# Substitutions in a minibinder against a Bdellovibrio endonuclease

A methionine, set among nonpolar neighbors on a helix that also carries lysines and an arginine, marks this site on the target, an endonuclease from Bdellovibrio.

Target sequence, possibly a single domain: MIKYYQLKCCHLLGQRVKTPFAEVDLLFKTPRQTLLMVEVKTTNLSDFQPFRITKKQKARLVRAMLFLAARWDVLVEIHWAFVTKDGEITVFEDISD

Starting minibinder, 63 residues: MKELKRRFALTLANFVRELVKDGLGDELSKKDYELILKHLKPFEDEEYARKMIKIAEKEIKKQ

The predicted pose of the binder on its target:
């Protein structure tokens, strides 16, 4: 997963980055000078099921996003990255459905 | 740069909409909503942003 984003010119800032509200799986700095939070899920299915993210965990990730944006005075993006066992990667920018 | 700011503001607005829809609007604090409003205000000429500003302001008053 890290190499996937590094090929897109994102710079890895950390893994399992703790904030007061949530732990972020991967944190990058993008070429757009934004921070990128990446939540990584491994799945056996081609159809991804975002129900694994509880409604309360979603709230915690939003609070973490706001914290990072305020702490570093930057814009923050979030991706949901699903990796199958055969190595296929599917990325979603929003899990609201 | 303005487009990136707009995308971030709308991402925040989408999250507020979904949390409030699910009955979880109180999971965000007054400060959280104030930060969201700060990001949304530059785009208040857009109908969606205006709607989400009103929702965030309503949630602040409940606290």
């Amino acid at each position: 997963m890290i190499k996937y984003y590094q090929l897109k010119c994102c710079h890895l800032l950390g893994q399992r980055v703790k904030t007061p509200f949530a732990e972020v799986d991967l944190l990058f700095k993008t070429p757009r000078q934004t921070l990128l939070m990446v939540e990584v899920k491994t799945t056996n299915l081609s159809d991804f099921q975002p129900f694994r993210i509880t409604k309360k965990q979603k709230a915690r990730l939003v609070r973490a996003m706001l914290f990072l944006a305020a702490r570093w005075d930057v814009l923050v993006e979030i991706h949901w990255a699903f990796v199958t066992k055969d190595g296929e990667i599917t990325v979603f920018e929003d899990i609201s459905d | 740069m303005k487009e990136l700011k707009r995308r971030f503001a709308l991402t925040l607005a989408n999250f507020v909409r979904e949390l409030v829809k699910d009955g979880l609007g109180d999971e965000l604090s007054k400060k959280d909503y104030e930060l969201i409003l700060k990001h949304l205000k530059p785009f208040e000429d857009e109908e969606y942003a205006r709607k989400m500003i009103k929702i965030a302001e309503k949630e602040i008053k409940k606290q």

All structures and outcomes here are computed predictions, untested by experiment. Each candidate makes substitutions in the working design, meaning the best binder so far, and is compared with it.

## Candidate 1

Q: What does Leu4Gln do, early in the binder's first helix?

A: It is predicted to be harmless, but brings no gain and is not kept. Leucine rests against target Arg32, whereas glutamine only grazes Arg32, Thr34 and Leu75, so that packing seems dispensable.

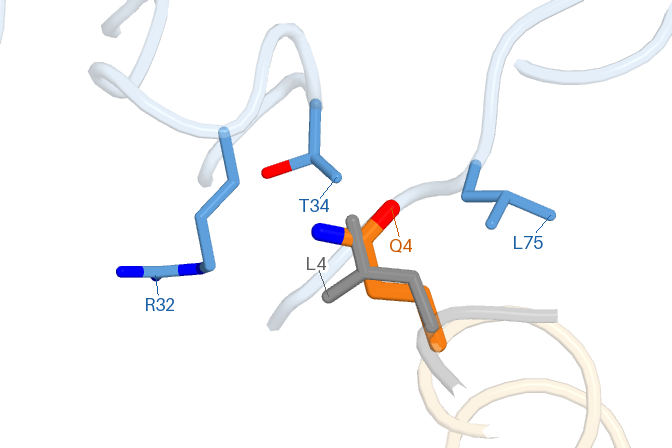
Leu4Gln near target Arg32, Thr34 and Leu75, with the old side chain gray, the new one orange and target residues blue. Dashes in these pictures mark polar contacts in a single prediction; the text counts only contacts that most of the models share.

## Candidate 2

Q: How do Phe8Met and Glu18Gly fare together in the first helix?

A: Computed binding goes down. Phe8 covers target Met65, Ala69, Leu75 and Val76, of which methionine retains only Leu75. Glycine gives up glutamate's faint contacts and may loosen the helix. Either substitution could be responsible.

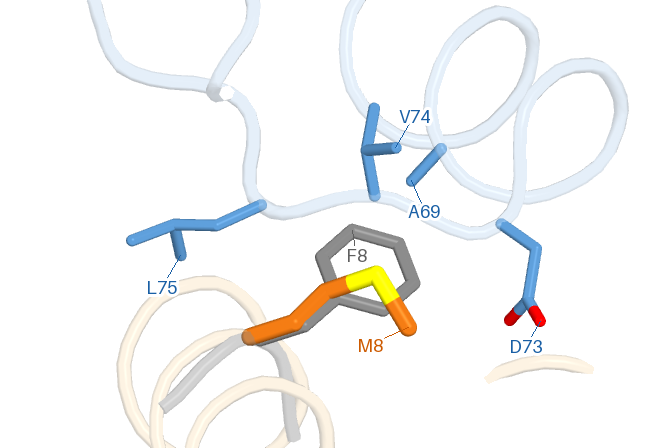
Phe8Met near target Ala69 and Leu75, with the old binder overlaid on the new pose.

## Candidate 3

Q: What follows from Arg7Lys with Thr11Met, on the same helix?

A: Computed binding holds level, and neither is kept. Lysine loses arginine's salt bridge to target Glu77, while methionine settles against target Met65, which threonine only brushes. Loss and gain may cancel, or both may be minor.

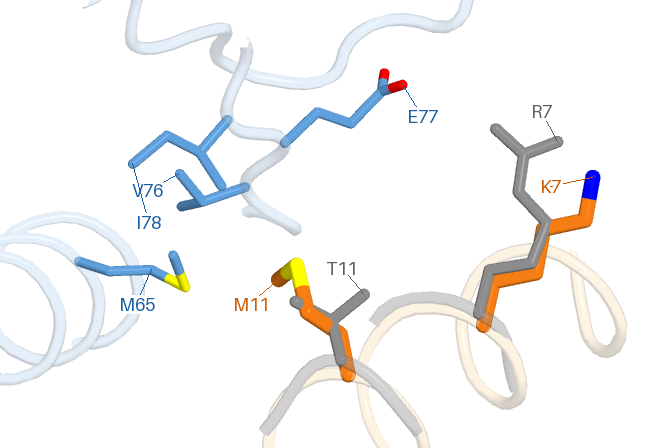
Thr11Met and Arg7Lys near target Met65 and Glu77.

## Candidate 4

Q: What about Lys5Arg in the first helix, with Glu27Ala in the following loop?

A: The pair is predicted to be harmless, and the working design stands. Arginine, like lysine, lies against target Leu75. Alanine gives up the salt bridge to target Lys56, apparently affordable here, while binder Leu28 gains contact with target Val62.

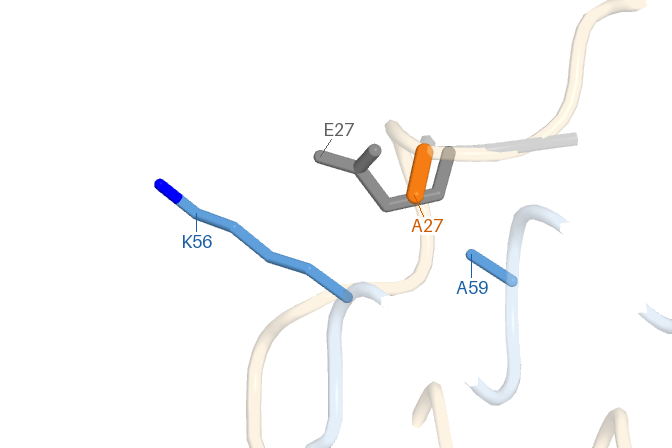
Glu27Ala beside target Lys56 and Ala59.

## Candidate 5

Q: What happens with Glu18Tyr and Asp32Phe, in the first and second helices?

A: Computed binding drops sharply. The binder can no longer be placed reliably, so its new contacts are unknown. Removing Asp32's salt bridge to target Arg63 is a plausible cause, but so is crowding by either ring.

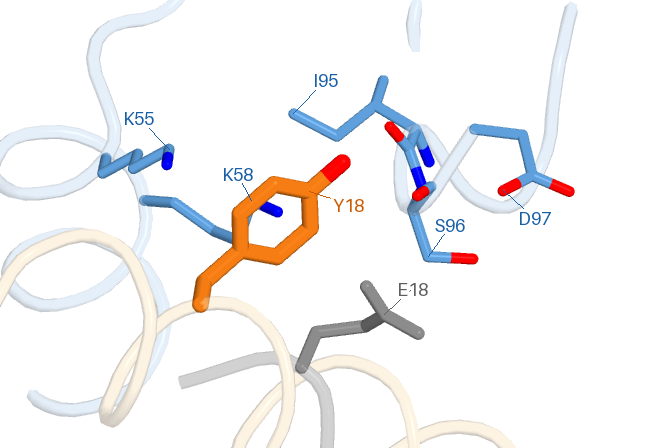
Glu18Tyr overlaid on the earlier design's pose, near target Lys58, Ser96 and Asp97.

## Candidate 6

Q: Does Asp22Glu, late in the first helix, matter?

A: It is computed to be neutral, so aspartate stays. Both acids lean on target Lys55 and form a salt bridge with it, the flexible lysine presumably accommodating either length.

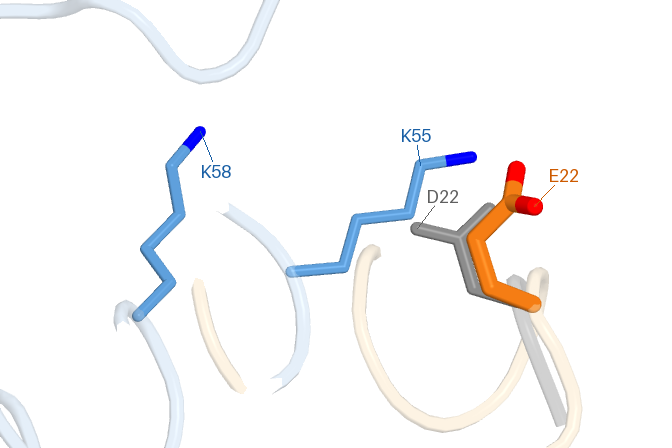
Asp22Glu beside target Lys55 and Lys58.

## Candidate 7

Q: How does Glu18Ser fare?

A: It is predicted to be helpful and enters the working design. Glutamate merely skims target Lys58 and Ser96, while serine hydrogen-bonds to Lys58. Binder Leu19 also reaches that lysine, and binder Asp22 moves its salt bridge there from target Lys55. A small, uncharged side chain may let this stretch of helix fit more closely.

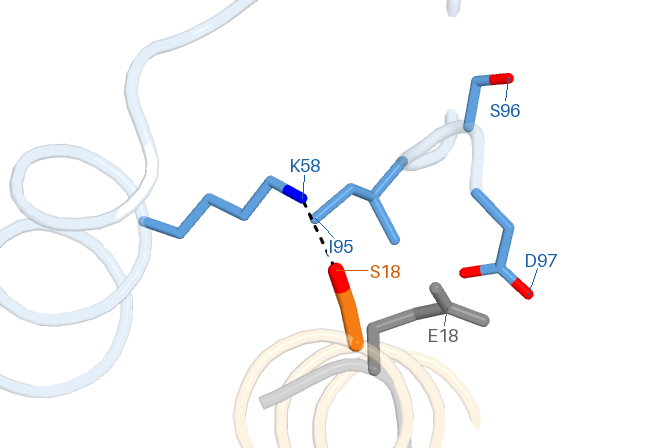
Glu18Ser near target Lys58, Ser96 and Asp97.

## Candidate 8

Q: What does Leu12Thr do, midway along the first helix?

A: It is computed to be unfavorable. Leucine meets target Leu66, whereas threonine meets Met65 instead, and binder Phe15 loses target Ile78. A shorter, more polar side chain probably suits this oily patch less well.

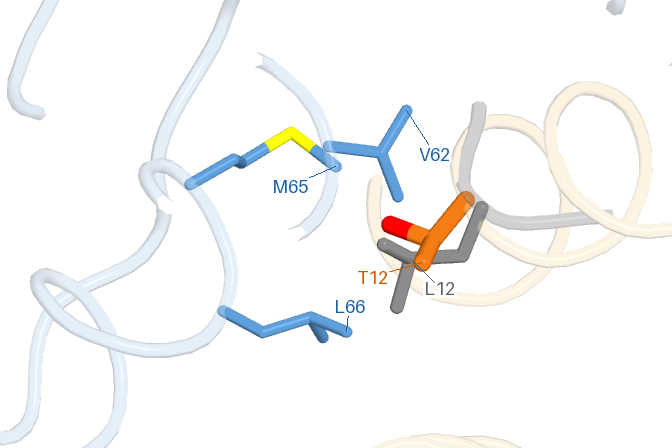
Leu12Thr near target Val62, Met65 and Leu66.

## Candidate 9

Q: How does the loop respond to Glu27Lys with Leu28Ala?

A: Computed binding falls steeply. Glu27's contacts with target Lys56 and Ala59 vanish, as do Leu28's with target Val62 and Arg63, and the binder shifts. Lysine may be repelled by this basic surface and alanine may be too short, but their effects cannot be separated.

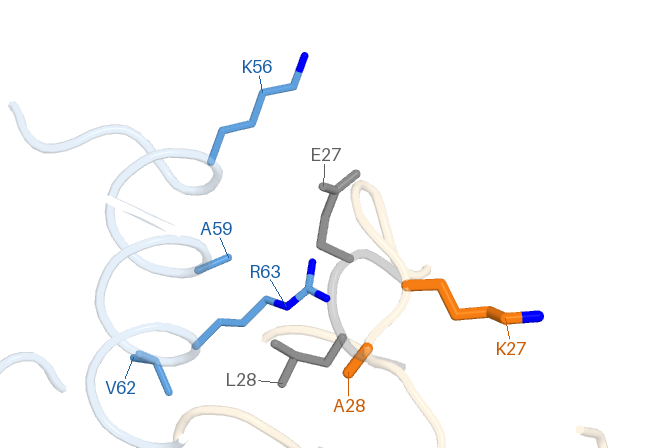
Glu27Lys and Leu28Ala near target Lys56, Ala59, Val62 and Arg63.

## Candidate 10

Q: What comes of Phe8Leu with Asn14Ser, back in the first helix?

A: Together they are predicted to be very harmful. Leucine touches target Leu75 and Glu77 but misses Met65, Ala69 and Val76, which the ring covers. Serine loses asparagine's hydrogen bond to target Asp94. Both losses could contribute.

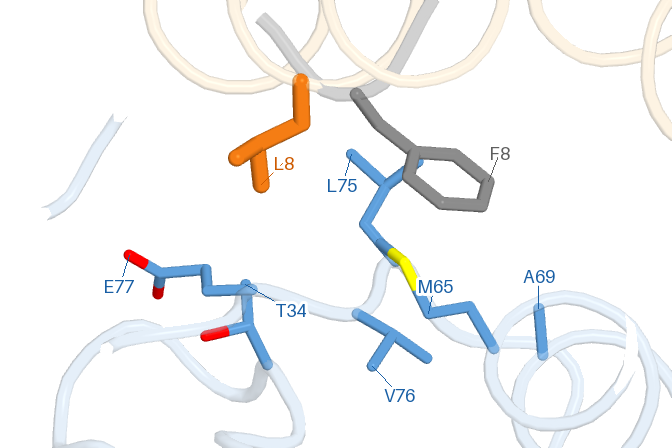
Phe8Leu near target Met65, Ala69, Leu75, Val76 and Glu77.

## Candidate 11

Q: What is the effect of Lys5Ala with Glu27Asp?

A: Computed binding goes down. Alanine still touches target Leu75, while the shorter acid loses the salt bridge to target Lys56. Candidate 4 loses that bridge without penalty, so other losses may matter more: binder Asn14 and Phe15 part from target Asp94 and Ile78, respectively.

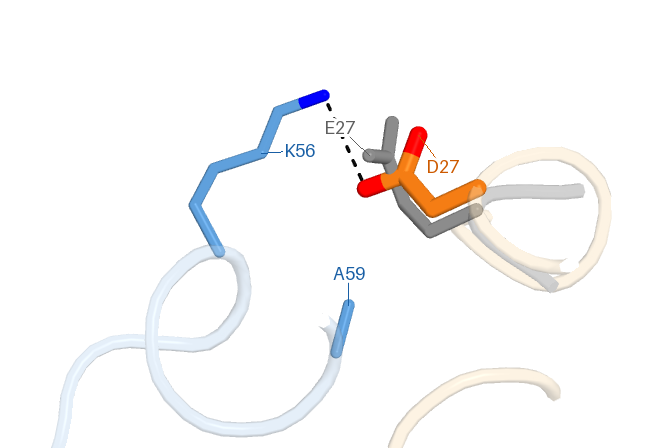
Glu27Asp beside target Lys56 and Ala59.

## Candidate 12

Q: How do Leu4Pro and Arg17Trp fare in the first helix?

A: The pair is computed to be unfavorable. Proline only brushes target Arg32, and tryptophan loses arginine's faint contact with target Asp97. Since glutamine at position 4 loosens the same packing harmlessly, helix strain from proline or the lost positive charge seems a likelier cause.

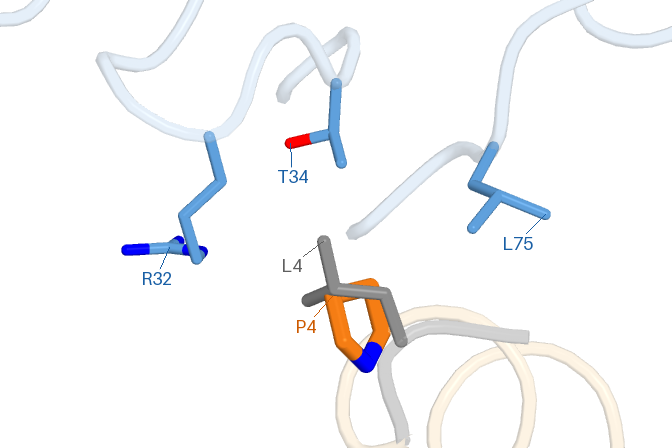
Leu4Pro near target Arg32, Thr34 and Leu75.

## Candidate 13

Q: What does Lys21Val do at the edge of the interface?

A: It is predicted to be harmful. Lysine grazes target Asp97 and valine makes no lasting contact, a difference that explains little. Lost charge attraction or valine's weaker preference for helices may be involved.

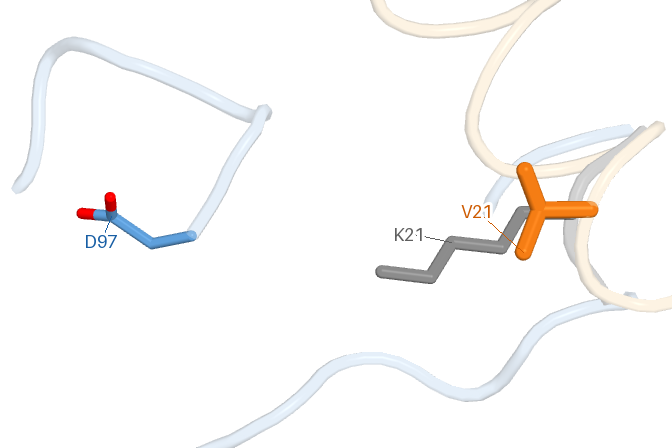
Lys21Val near target Asp97.

## Candidate 14

Q: What about Met1Ser at the binder's tip, with Leu35Met in the second helix?

A: Computed binding goes up, and both join the working design. Position 1 has no lasting target contact either way, and methionine rests on target Leu66 as leucine does. Elsewhere, binder Phe15 reaches target Trp80, and binder Asp22 regains its bridge to target Lys55. A subtle repositioning may be responsible, but neither substitution can be credited alone.

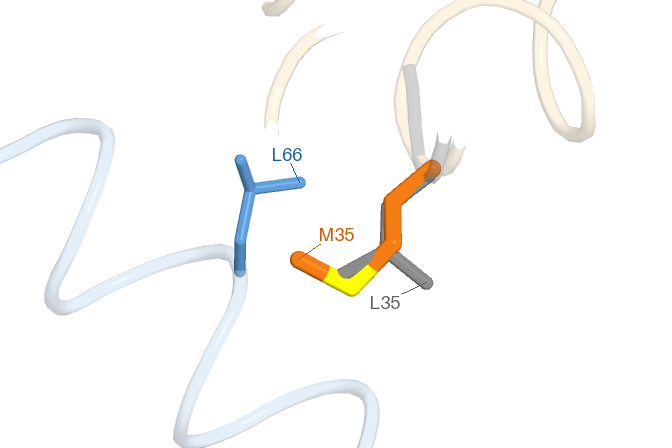
Leu35Met beside target Leu66.

## Candidate 15

Q: What happens with Phe15Leu in the first helix?

A: It is computed to be strongly unfavorable. The ring spans target Lys58, Val62, Met65, Ile78, Trp80 and Ile95, while leucine keeps only Val62 and Met65. Nonpolar character alone seems insufficient without the reach to fill this pocket.

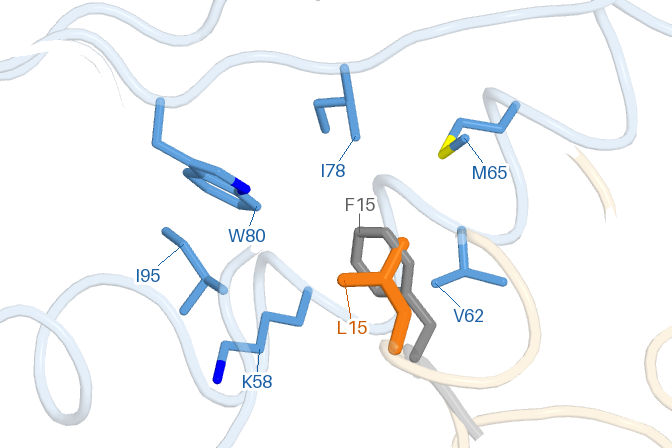
Phe15Leu among target Lys58, Val62, Met65, Ile78, Trp80 and Ile95.

## Candidate 16

Q: What does Ser18Glu, restoring the starting residue, do?

A: Computed binding declines. In the working design, serine now hydrogen-bonds to target Asp97. Glutamate instead lies against target Ser96, bringing its negative charge close to Asp97. The likely repulsion also fits candidate 7.

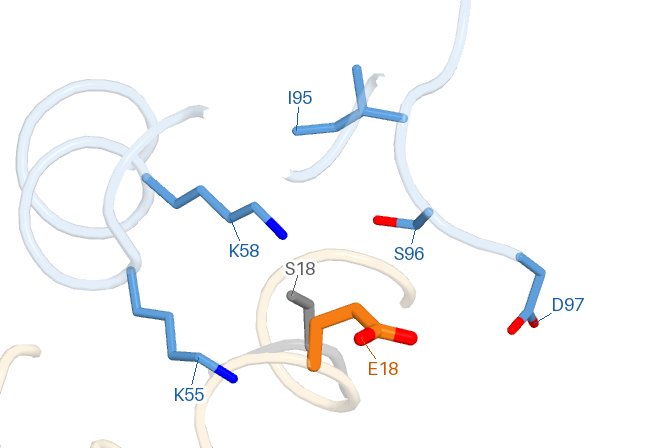
Ser18Glu near target Lys58, Ser96 and Asp97.

## Candidate 17

Q: How does Thr11Ile fare?

A: It is predicted to be harmful. Isoleucine keeps threonine's contact with target Met65 and adds target Asp94, which also gains a salt bridge from binder Arg7. These gains do not explain the outcome, though placing a nonpolar group against an acid may carry a cost.

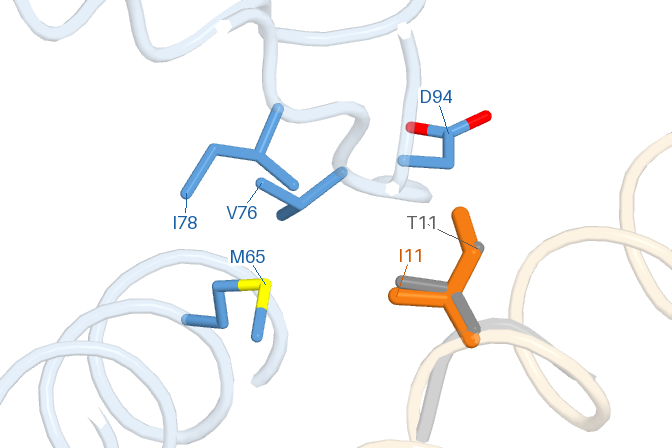
Thr11Ile near target Met65 and Asp94.

## Candidate 18

Q: What follows from Leu19Tyr, a helical turn beyond binder Phe15?

A: Computed binding goes far down. Leucine sits against target Ala59, and tyrosine adds packing with target Lys55 and hydrogen bonds to the backbone of both. However, binder Phe15 loses target Met65 and Ile78, suggesting that the larger side chain levers it partly out of its pocket.

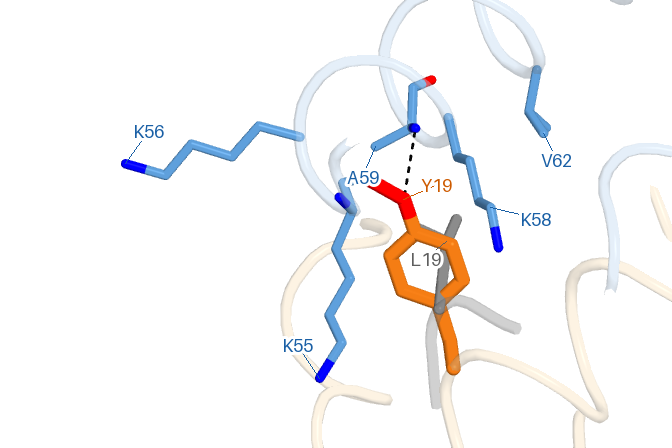
Leu19Tyr near target Lys55, Lys58 and Ala59.

## Candidate 19

Q: What does Lys5Arg do alongside the loop substitution Ser29Thr?

A: Computed binding is essentially unchanged, and neither is kept. Arginine preserves the contact with target Leu75, and threonine, like serine, only skims target Arg63. Both conserve the original chemistry.

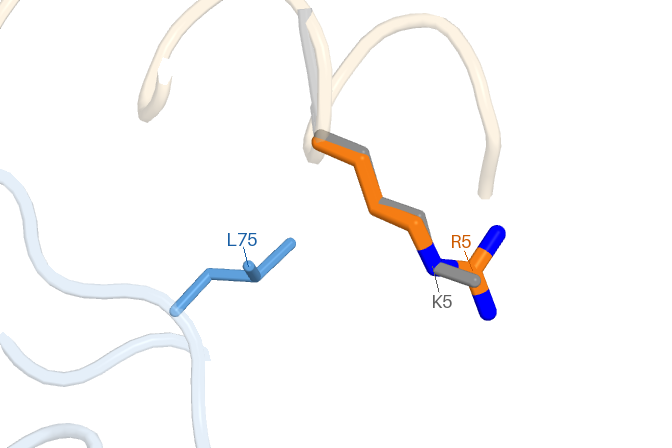
Lys5Arg beside target Leu75.

## The final design

The best design is candidate 14, carrying Met1Ser, Glu18Ser and Leu35Met. Its predicted binding is far better than that of the starting design, and its interface is modelled with confidence.

Final sequence: SKELKRRFALTLANFVRSLVKDGLGDELSKKDYEMILKHLKPFEDEEYARKMIKIAEKEIKKQ

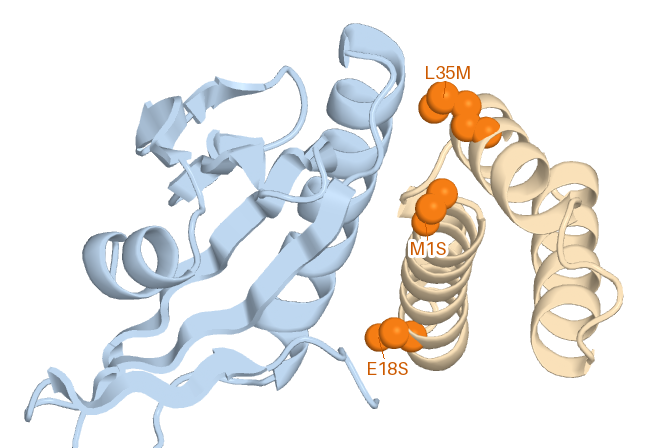
The final complex, with the target pale blue, the binder pale orange and side chains that differ from the start as orange spheres.

## What this target wants

The predictions favor a nonpolar core along the binder's first helix. Phe15 supplies a broad ring for the pocket around target Met65, Ile78 and Trp80, flanked by Leu12 on target Leu66 and Leu19 on target Ala59. A ring at binder position 8 also appears valuable, though it is replaced only in paired substitutions. From the second helix, Met35 and Ile36 cover target Leu66.

Around that core, the predictions favor a small, uncharged hydrogen-bonding residue at binder position 18, threonine over isoleucine at 11, lysine over valine at 21, and either acid at 22. Paired substitutions also suggest keeping binder Leu28 against target Val62 and binder Asp32 against target Arg63.

They argue against shrinking the core side chains, adding bulk at binder position 19 or placing an acid at 18, near target Asp97. Less certainly, they disfavor proline or glycine in the first helix and positive charge at 27. Added contacts do not reliably raise computed binding, especially when they come at the expense of the core.